# Side-chain substitutions in a minibinder against a Coa1 family protein

A phenylalanine on one of the target's helices stands at the meeting point of a hydrophobic surface and a patch rich in lysine and arginine. The target is a cytochrome c oxidase assembly factor Coa1 family protein from Flavobacteriaceae, possibly a single domain of it, and the binder is a 90-residue minibinder. All structures and binding outcomes here are computed predictions, and none is an experimental measurement.

Target sequence: MNDLIEYKSWFARNWKWLLPLFMFFMLGIYTISTTKVGEGITTVAKAYNDASLYENALEKVKKNKDVVQLFGTIEPIDNFAILEGTTRYSNNDNSIISSIRIKGSKSKGKLDITAYKNEGVWVYKKIGVRIKKPRQVIIVFEEKINEFIIED

Starting design: SLKFQIVFVFKLISIRASSGAFEDGDADLVKSLVSDLAQISGAPASKIQDLYNAGDNFISKLKDADPDDEETNENVDDALMDLVDAIQAV

Predicted structure:
Amino acid sequence: MNDLIEYKSWFARNWKWLLPLFMFFMLGIYTISTTKVGEGITTVAKAYNDASLYENALEKVKKNKDVVQLFGTIEPIDNFAILEGTTRYSNNDNSIISSIRIKGSKSKGKLDITAYKNEGVWVYKKIGVRIKKPRQVIIVFEEKINEFIIED
Amino acid sequence: SLKFQIVFVFKLISIRASSGAFEDGDADLVKSLVSDLAQISGAPASKIQDLYNAGDNFISKLKDADPDDEETNENVDDALMDLVDAIQAV
């Protein structure tokens, strides 16, 4: 009697640890049900391995006067921003287009990054920020791709 | 962490929606996980209400998602961002 009661109490105390196991099982089911989910999981993992790409872009963003005027003091990228963001790799993972949320004291918005690898190092093509209200886009950095100017 | 695992599941559901695989069971899972988090969080009632509201909005955008309509997919992404903010606040 007492042993059975203690056993059930132990099980009740540990039951809430089953939530992570249940969620892992549900992730397995969702992965099997669509190849797009599997590709999404892989993309998220790659994006976290490239976390410095986002942090370095944010440092450039923080120095832009127009962005600071619009967003105020910009917070660090939080732990979930890369996970919840939208990322696409291309060119055998040597190119990336990504959008993650950013927050400032005045506004919330998205950080948009386009980059490519050159000799194993990310080179930015474009860094921008945008907000919905009012709808504005600020280009923080843009690589000049086509300099077809022959003068003098 | 439990919050990270919940957000990960919601991200996977958002991917299913943008690929046309969203089902009523996905909406039920969002409701269940939001409710579970609300119960264990101990947060103020106003933060719990914000969490439920963000969850309902996310489900609404998931139901409207169309793989061929980029605007509907952006609405899902925005709703997920708001839901993650609410999750972090509890």

That phenylalanine, target F80, lies against both helix 1 and helix 4 of the binder. Helix 1 continues along the hydrophobic surface, helix 2 reaches target M23 and Y30, and helix 4 faces the basic patch. Substitutions are always in the binder. Each candidate is made from, and compared with, the current lead, which is initially the starting design.

## 1. R16E+M81R

R16 in helix 1 lies against target Y30 and V37 and hydrogen-bonds to S33, while M81 in helix 4 rests on target R101 and K110. The pair is predicted to compromise affinity and is discarded.

E16 retains only Y30. R81 stays on R101, adding a backbone hydrogen bond, but leaves K110. Either the shorter reach at 16 or the positive charge among basic neighbours at 81 could be responsible.

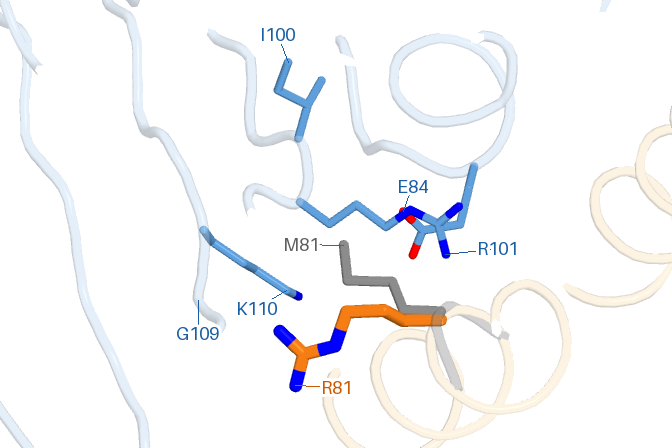
M81R beside target E84, R101 and K110, with the old side chain gray, the new one orange and target residues blue. Throughout, dashed lines are the polar contacts of just the one model drawn; the text counts only contacts that most of the models share.

## 2. I15V+L80M

I15 in helix 1 covers target K36 and G40, and L80 in helix 4 leans on target E84. Together the substitutions seem to hurt predicted binding, so the lead stands.

M80 preserves the E84 contact, whereas V15 only grazes K36, and binder R16 loses its bond to target S33. Valine may be too short here, although it is not examined alone.

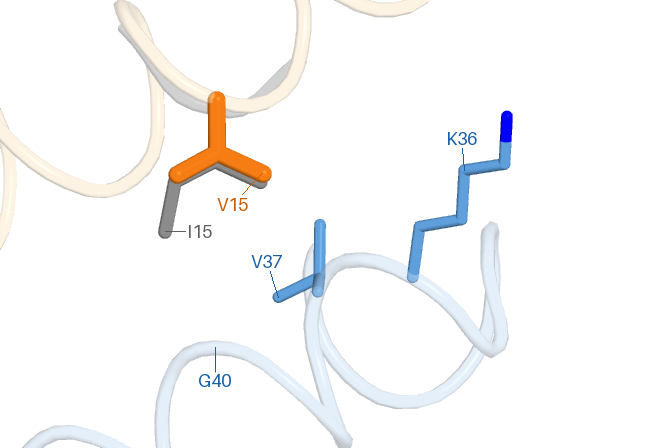
I15V with target K36, V37 and G40.

## 3. K11E

K11 in helix 1 runs along target L83 and E84 and hydrogen-bonds to the backbone of E84 and G85. Predicted affinity falls far below that of the current lead, and K11 is retained.

The candidate has no reliable modelled placement on the target. Lysine probably donates hydrogen bonds to backbone carbonyls at this helix end, which glutamate cannot do, and the new charge would also lie near target E84.

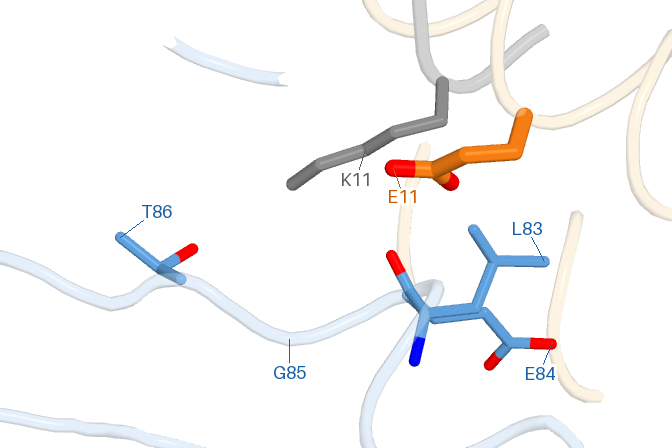
K11E with target L83, E84, G85 and T86.

## 4. Q88E

Q88, late in helix 4, touches target F80 and hydrogen-bonds to R101. The substitution is expected to weaken affinity and is set aside.

E88 keeps F80 and forms salt bridges with target R101 and K103, but it also presses against the acidic target D78. Repulsion there plausibly outweighs the new ion pairs.

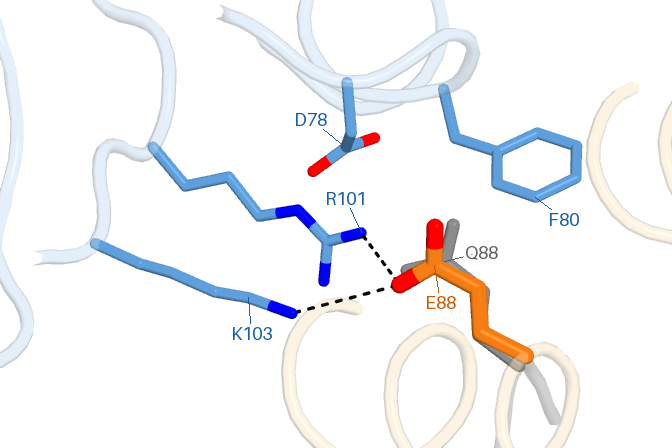
Q88E among target D78, F80, R101 and K103.

## 5. Q88K

The same glutamine, between target F80 and R101, now becomes lysine. This appears to help predicted binding, and the candidate becomes the current lead.

K88 gives up R101, stays on F80 and forms a salt bridge with target D78, while binder M81 gains contact with target E84. The opposite effects of glutamate and lysine suggest that D78 sets the charge preference here, despite the basic residues nearby.

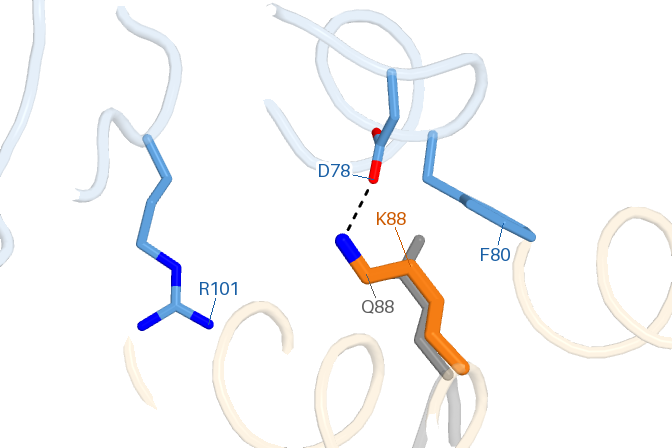
Q88K with target D78, F80 and R101.

## 6. N75Q+K88H

In the current lead, N75 in helix 4 hydrogen-bonds to target K132, and K88 engages target D78 and F80. Computed affinity shows a large decline, and neither substitution is kept.

Q75 finds no lasting partner. H88 still touches F80 and hydrogen-bonds to D78 and R101, but a mostly neutral histidine is probably a poor replacement for the salt bridge. Both losses may contribute.

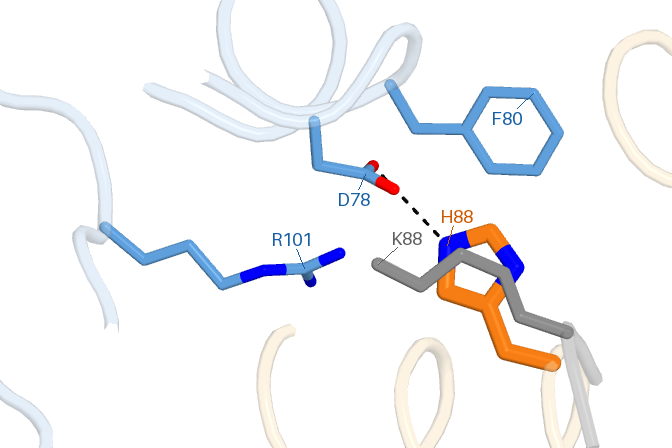
K88H with target D78, F80 and R101.

## 7. L12N+D77L

L12 in helix 1 nestles among target L27, V37 and I41, and D77 in helix 4 hydrogen-bonds to target T86. The pair is predicted to leave affinity about the same, so the lead is unchanged.

N12 reaches only V37, binder I15 loses target V37 and G40, and L77 merely brushes E84 and T86. These losses do not explain the neutral result. Removing an acid near target E84 might offset them, but that remains conjecture.

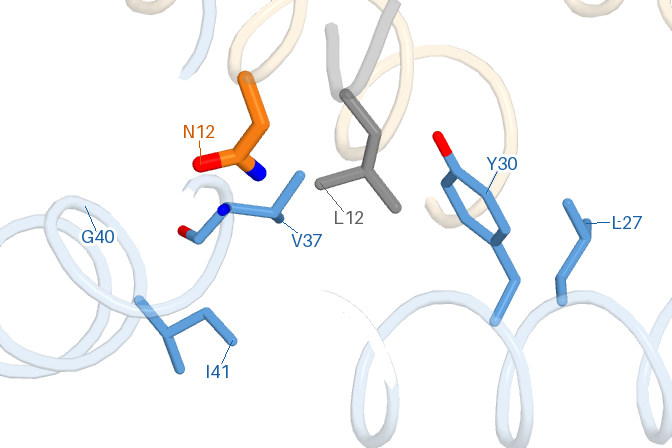
L12N with target L27, Y30, V37, G40 and I41.

## 8. D85E

D85 in helix 4 forms a salt bridge with target R101. Lengthening it to glutamate looks neutral for predicted binding, and aspartate stays.

E85 holds R101 and also pairs with target K103, but comes close to target D78. The added attraction and repulsion may roughly cancel.

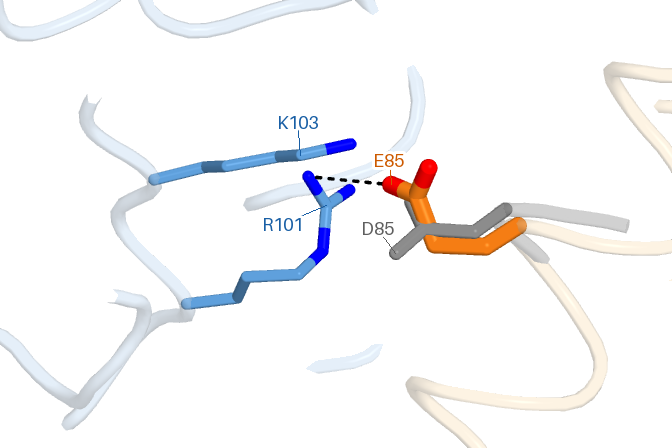
D85E with target R101 and K103.

## 9. L33D+D82Y

L33 in helix 2 rests on target M23, and D82 in helix 4 forms salt bridges with target R101 and K108. Predicted affinity drops steeply from the current lead, which remains in place.

D33 scarcely reaches M23 and Y82 has no persistent contact, although binder E74 gains a salt bridge to target K132. A charge facing methionine and the loss of an acid facing the basic patch are both plausible causes.

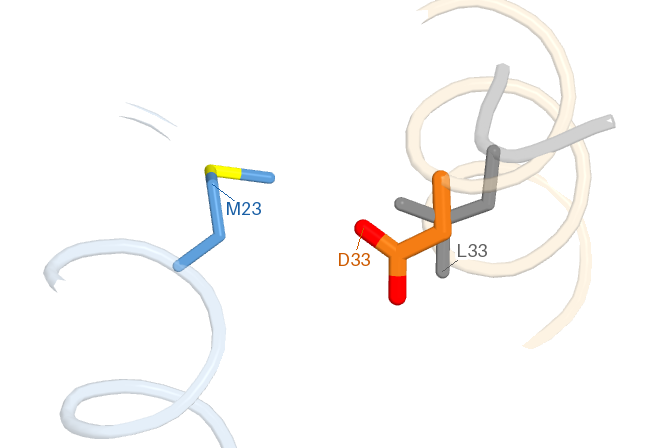
L33D beside target M23.

## 10. A21E+D77N

A21, in the loop after helix 1, has no regular contact with the target, while D77 hydrogen-bonds to target T86. The pair is predicted to boost affinity, and both substitutions enter the current lead.

E21 hydrogen-bonds to target T34. N77 exchanges T86 for hydrogen bonds to K110 and the backbone of E84, presumably because an amide can donate as well as accept. The gain cannot be assigned to either substitution alone.

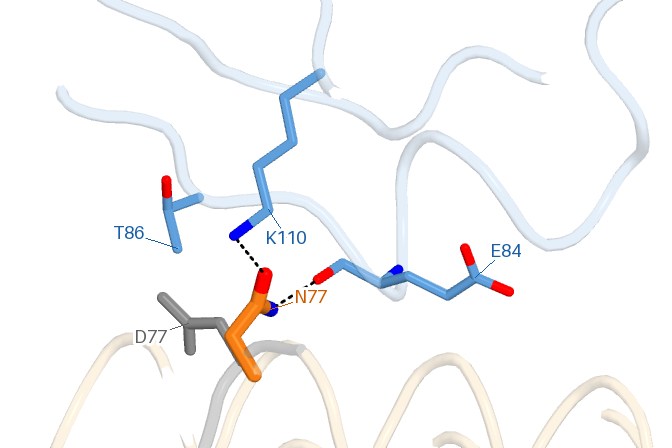
D77N with target E84, T86 and K110.

## 11. M81R

M81 now lies across target E84, R101 and K110, with a backbone hydrogen bond to R101. Arginine, introduced alone this time, seems to hurt predicted binding severely and is rejected.

R81 touches the same residues and bonds to the backbone of target S99, but places its charge beside K110. The binder shifts, and its N77 loses the hydrogen bonds to E84 and K110. Consistent with candidate 1, this position appears to prefer an uncharged chain.

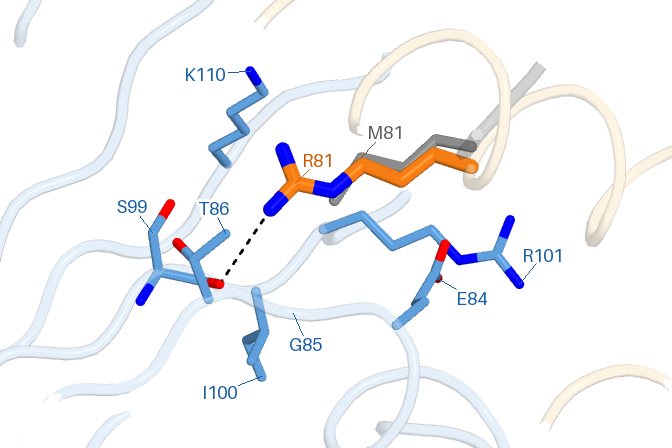
M81R with target E84, S99, R101 and K110.

## 12. I6M

I6 in helix 1 makes only glancing contact with target M23. Computed affinity shows essentially no departure from the current lead, so isoleucine remains.

M6 has no consistent target contact, suggesting that the position is peripheral.

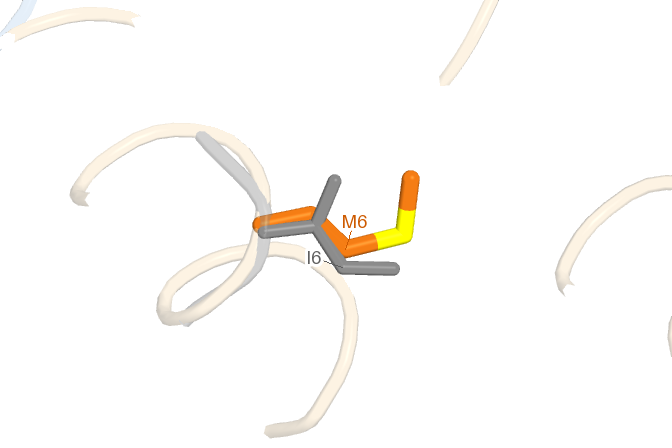
I6M, with the old binder laid onto the new pose and no target residue near enough to be drawn.

## 13. I13T+E74Y

I13 in helix 1 lies on target Y30, and E74 in helix 4 forms salt bridges with target K110 and R130. The pair is expected to compromise affinity greatly and is dropped.

No trustworthy arrangement of the complex emerges, so new contacts cannot be described. Threonine offers less hydrophobic surface and tyrosine cannot replace the charge, and either change might unsettle the interface.

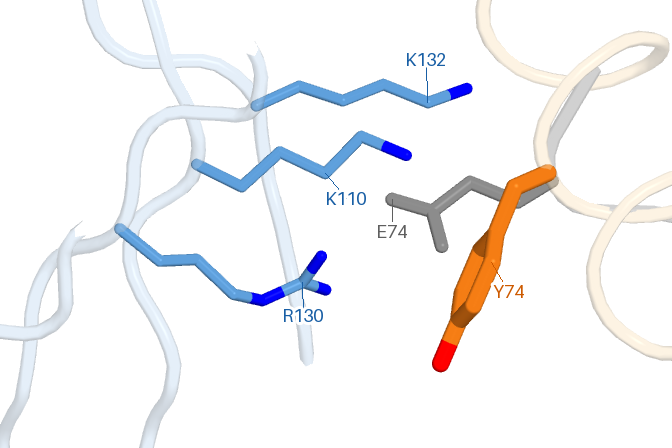
E74Y near target K110, R130 and K132, with the variant laid onto the earlier design's pose.

## 14. F4Y

F4 in helix 1 sits among target Y48, F80 and L83. Tyrosine appears to make little difference to predicted binding and is not adopted.

Y4 keeps F80 and L83 and meets Y48 through a hydrogen bond. The shared aromatic ring probably does most of the work.

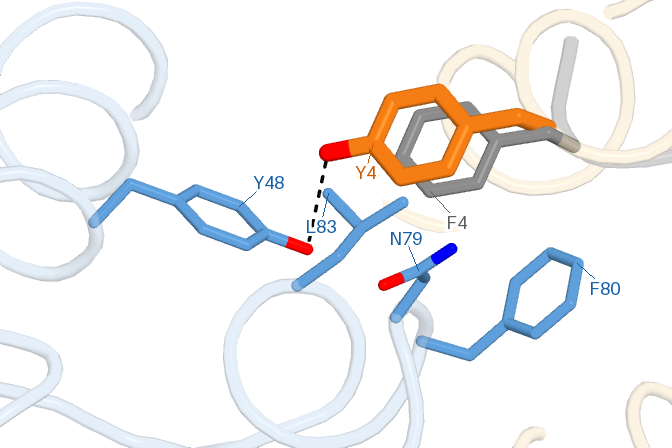
F4Y with target Y48, F80 and L83.

## 15. N77D+K88Q

Both positions revert to their starting residues, replacing N77, bonded to target K110 and the E84 backbone, and K88, which engages target D78 and F80. Predicted affinity declines sharply, and the current lead is retained.

D77 returns to target T86, and Q88 trades D78 for R101. Binder E74 also loses its salt bridge to target K110, and M81 loses E84 and its backbone bond to R101. The contacts along helix 4 may therefore support one another, though the two reversions are not separated here.

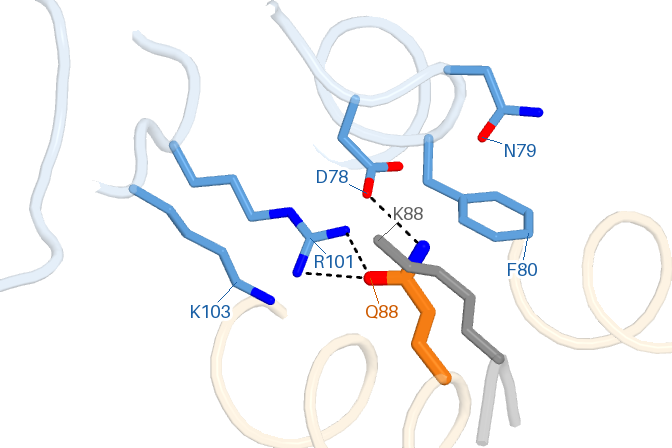
K88Q with target D78, F80, R101 and K103.

## 16. Q5V+L33Y

Q5 in helix 1 touches target P20 and M23, and L33 in helix 2 also meets M23. The pair is predicted to spare affinity without improving it, so the lead stands.

V5 loses P20, but both new side chains rest on M23. Taken with candidate 9, this suggests that position 33 can accommodate different bulky, uncharged residues.

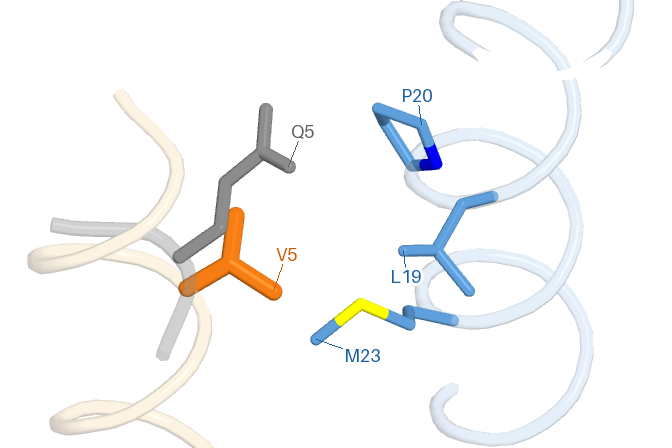
Q5V with target L19, P20 and M23.

## What the predictions favor

The best design is candidate 10, which carries A21E+D77N+Q88K. Its interface is modelled with confidence, and its predicted binding is far better than that of the starting design.

Final design: SLKFQIVFVFKLISIRASSGEFEDGDADLVKSLVSDLAQISGAPASKIQDLYNAGDNFISKLKDADPDDEETNENVNDALMDLVDAIKAV

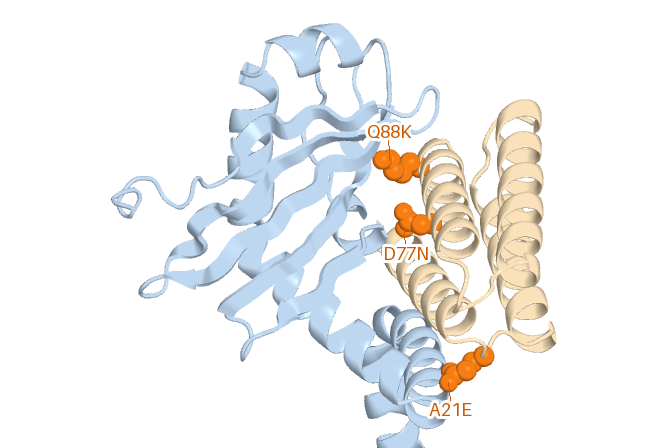
The final complex, with the target pale blue, the binder pale orange and side chains that differ from the start as orange spheres.

On helix 1, the predictions favor a hydrogen-bond donor such as K11 at the target backbone around G85, and an aromatic ring at position 4 against target F80 and L83. Binder V7, F8, V9, L12, I13 and I15 cover the hydrophobic surface, though the first three are never varied and L12 tolerates asparagine in one pairing. Paired substitutions tentatively support keeping R16 and a bulky, uncharged residue at 33, and position 6 appears to matter little.

On helix 4, charge is best matched to each local partner. The favored design places acids at binder 74, 78, 82 and 85 against target R101, K108, K110, R130 and K132, methionine at 81, and lysine at 88 against target D78. N77 and the loop residue E21 add hydrogen bonds and are favored as a pair. The clearest things to avoid are glutamate at 11 or 88 and arginine at 81. Removing the acid at 74 or 82 also looks risky, although each removal is seen only alongside another substitution.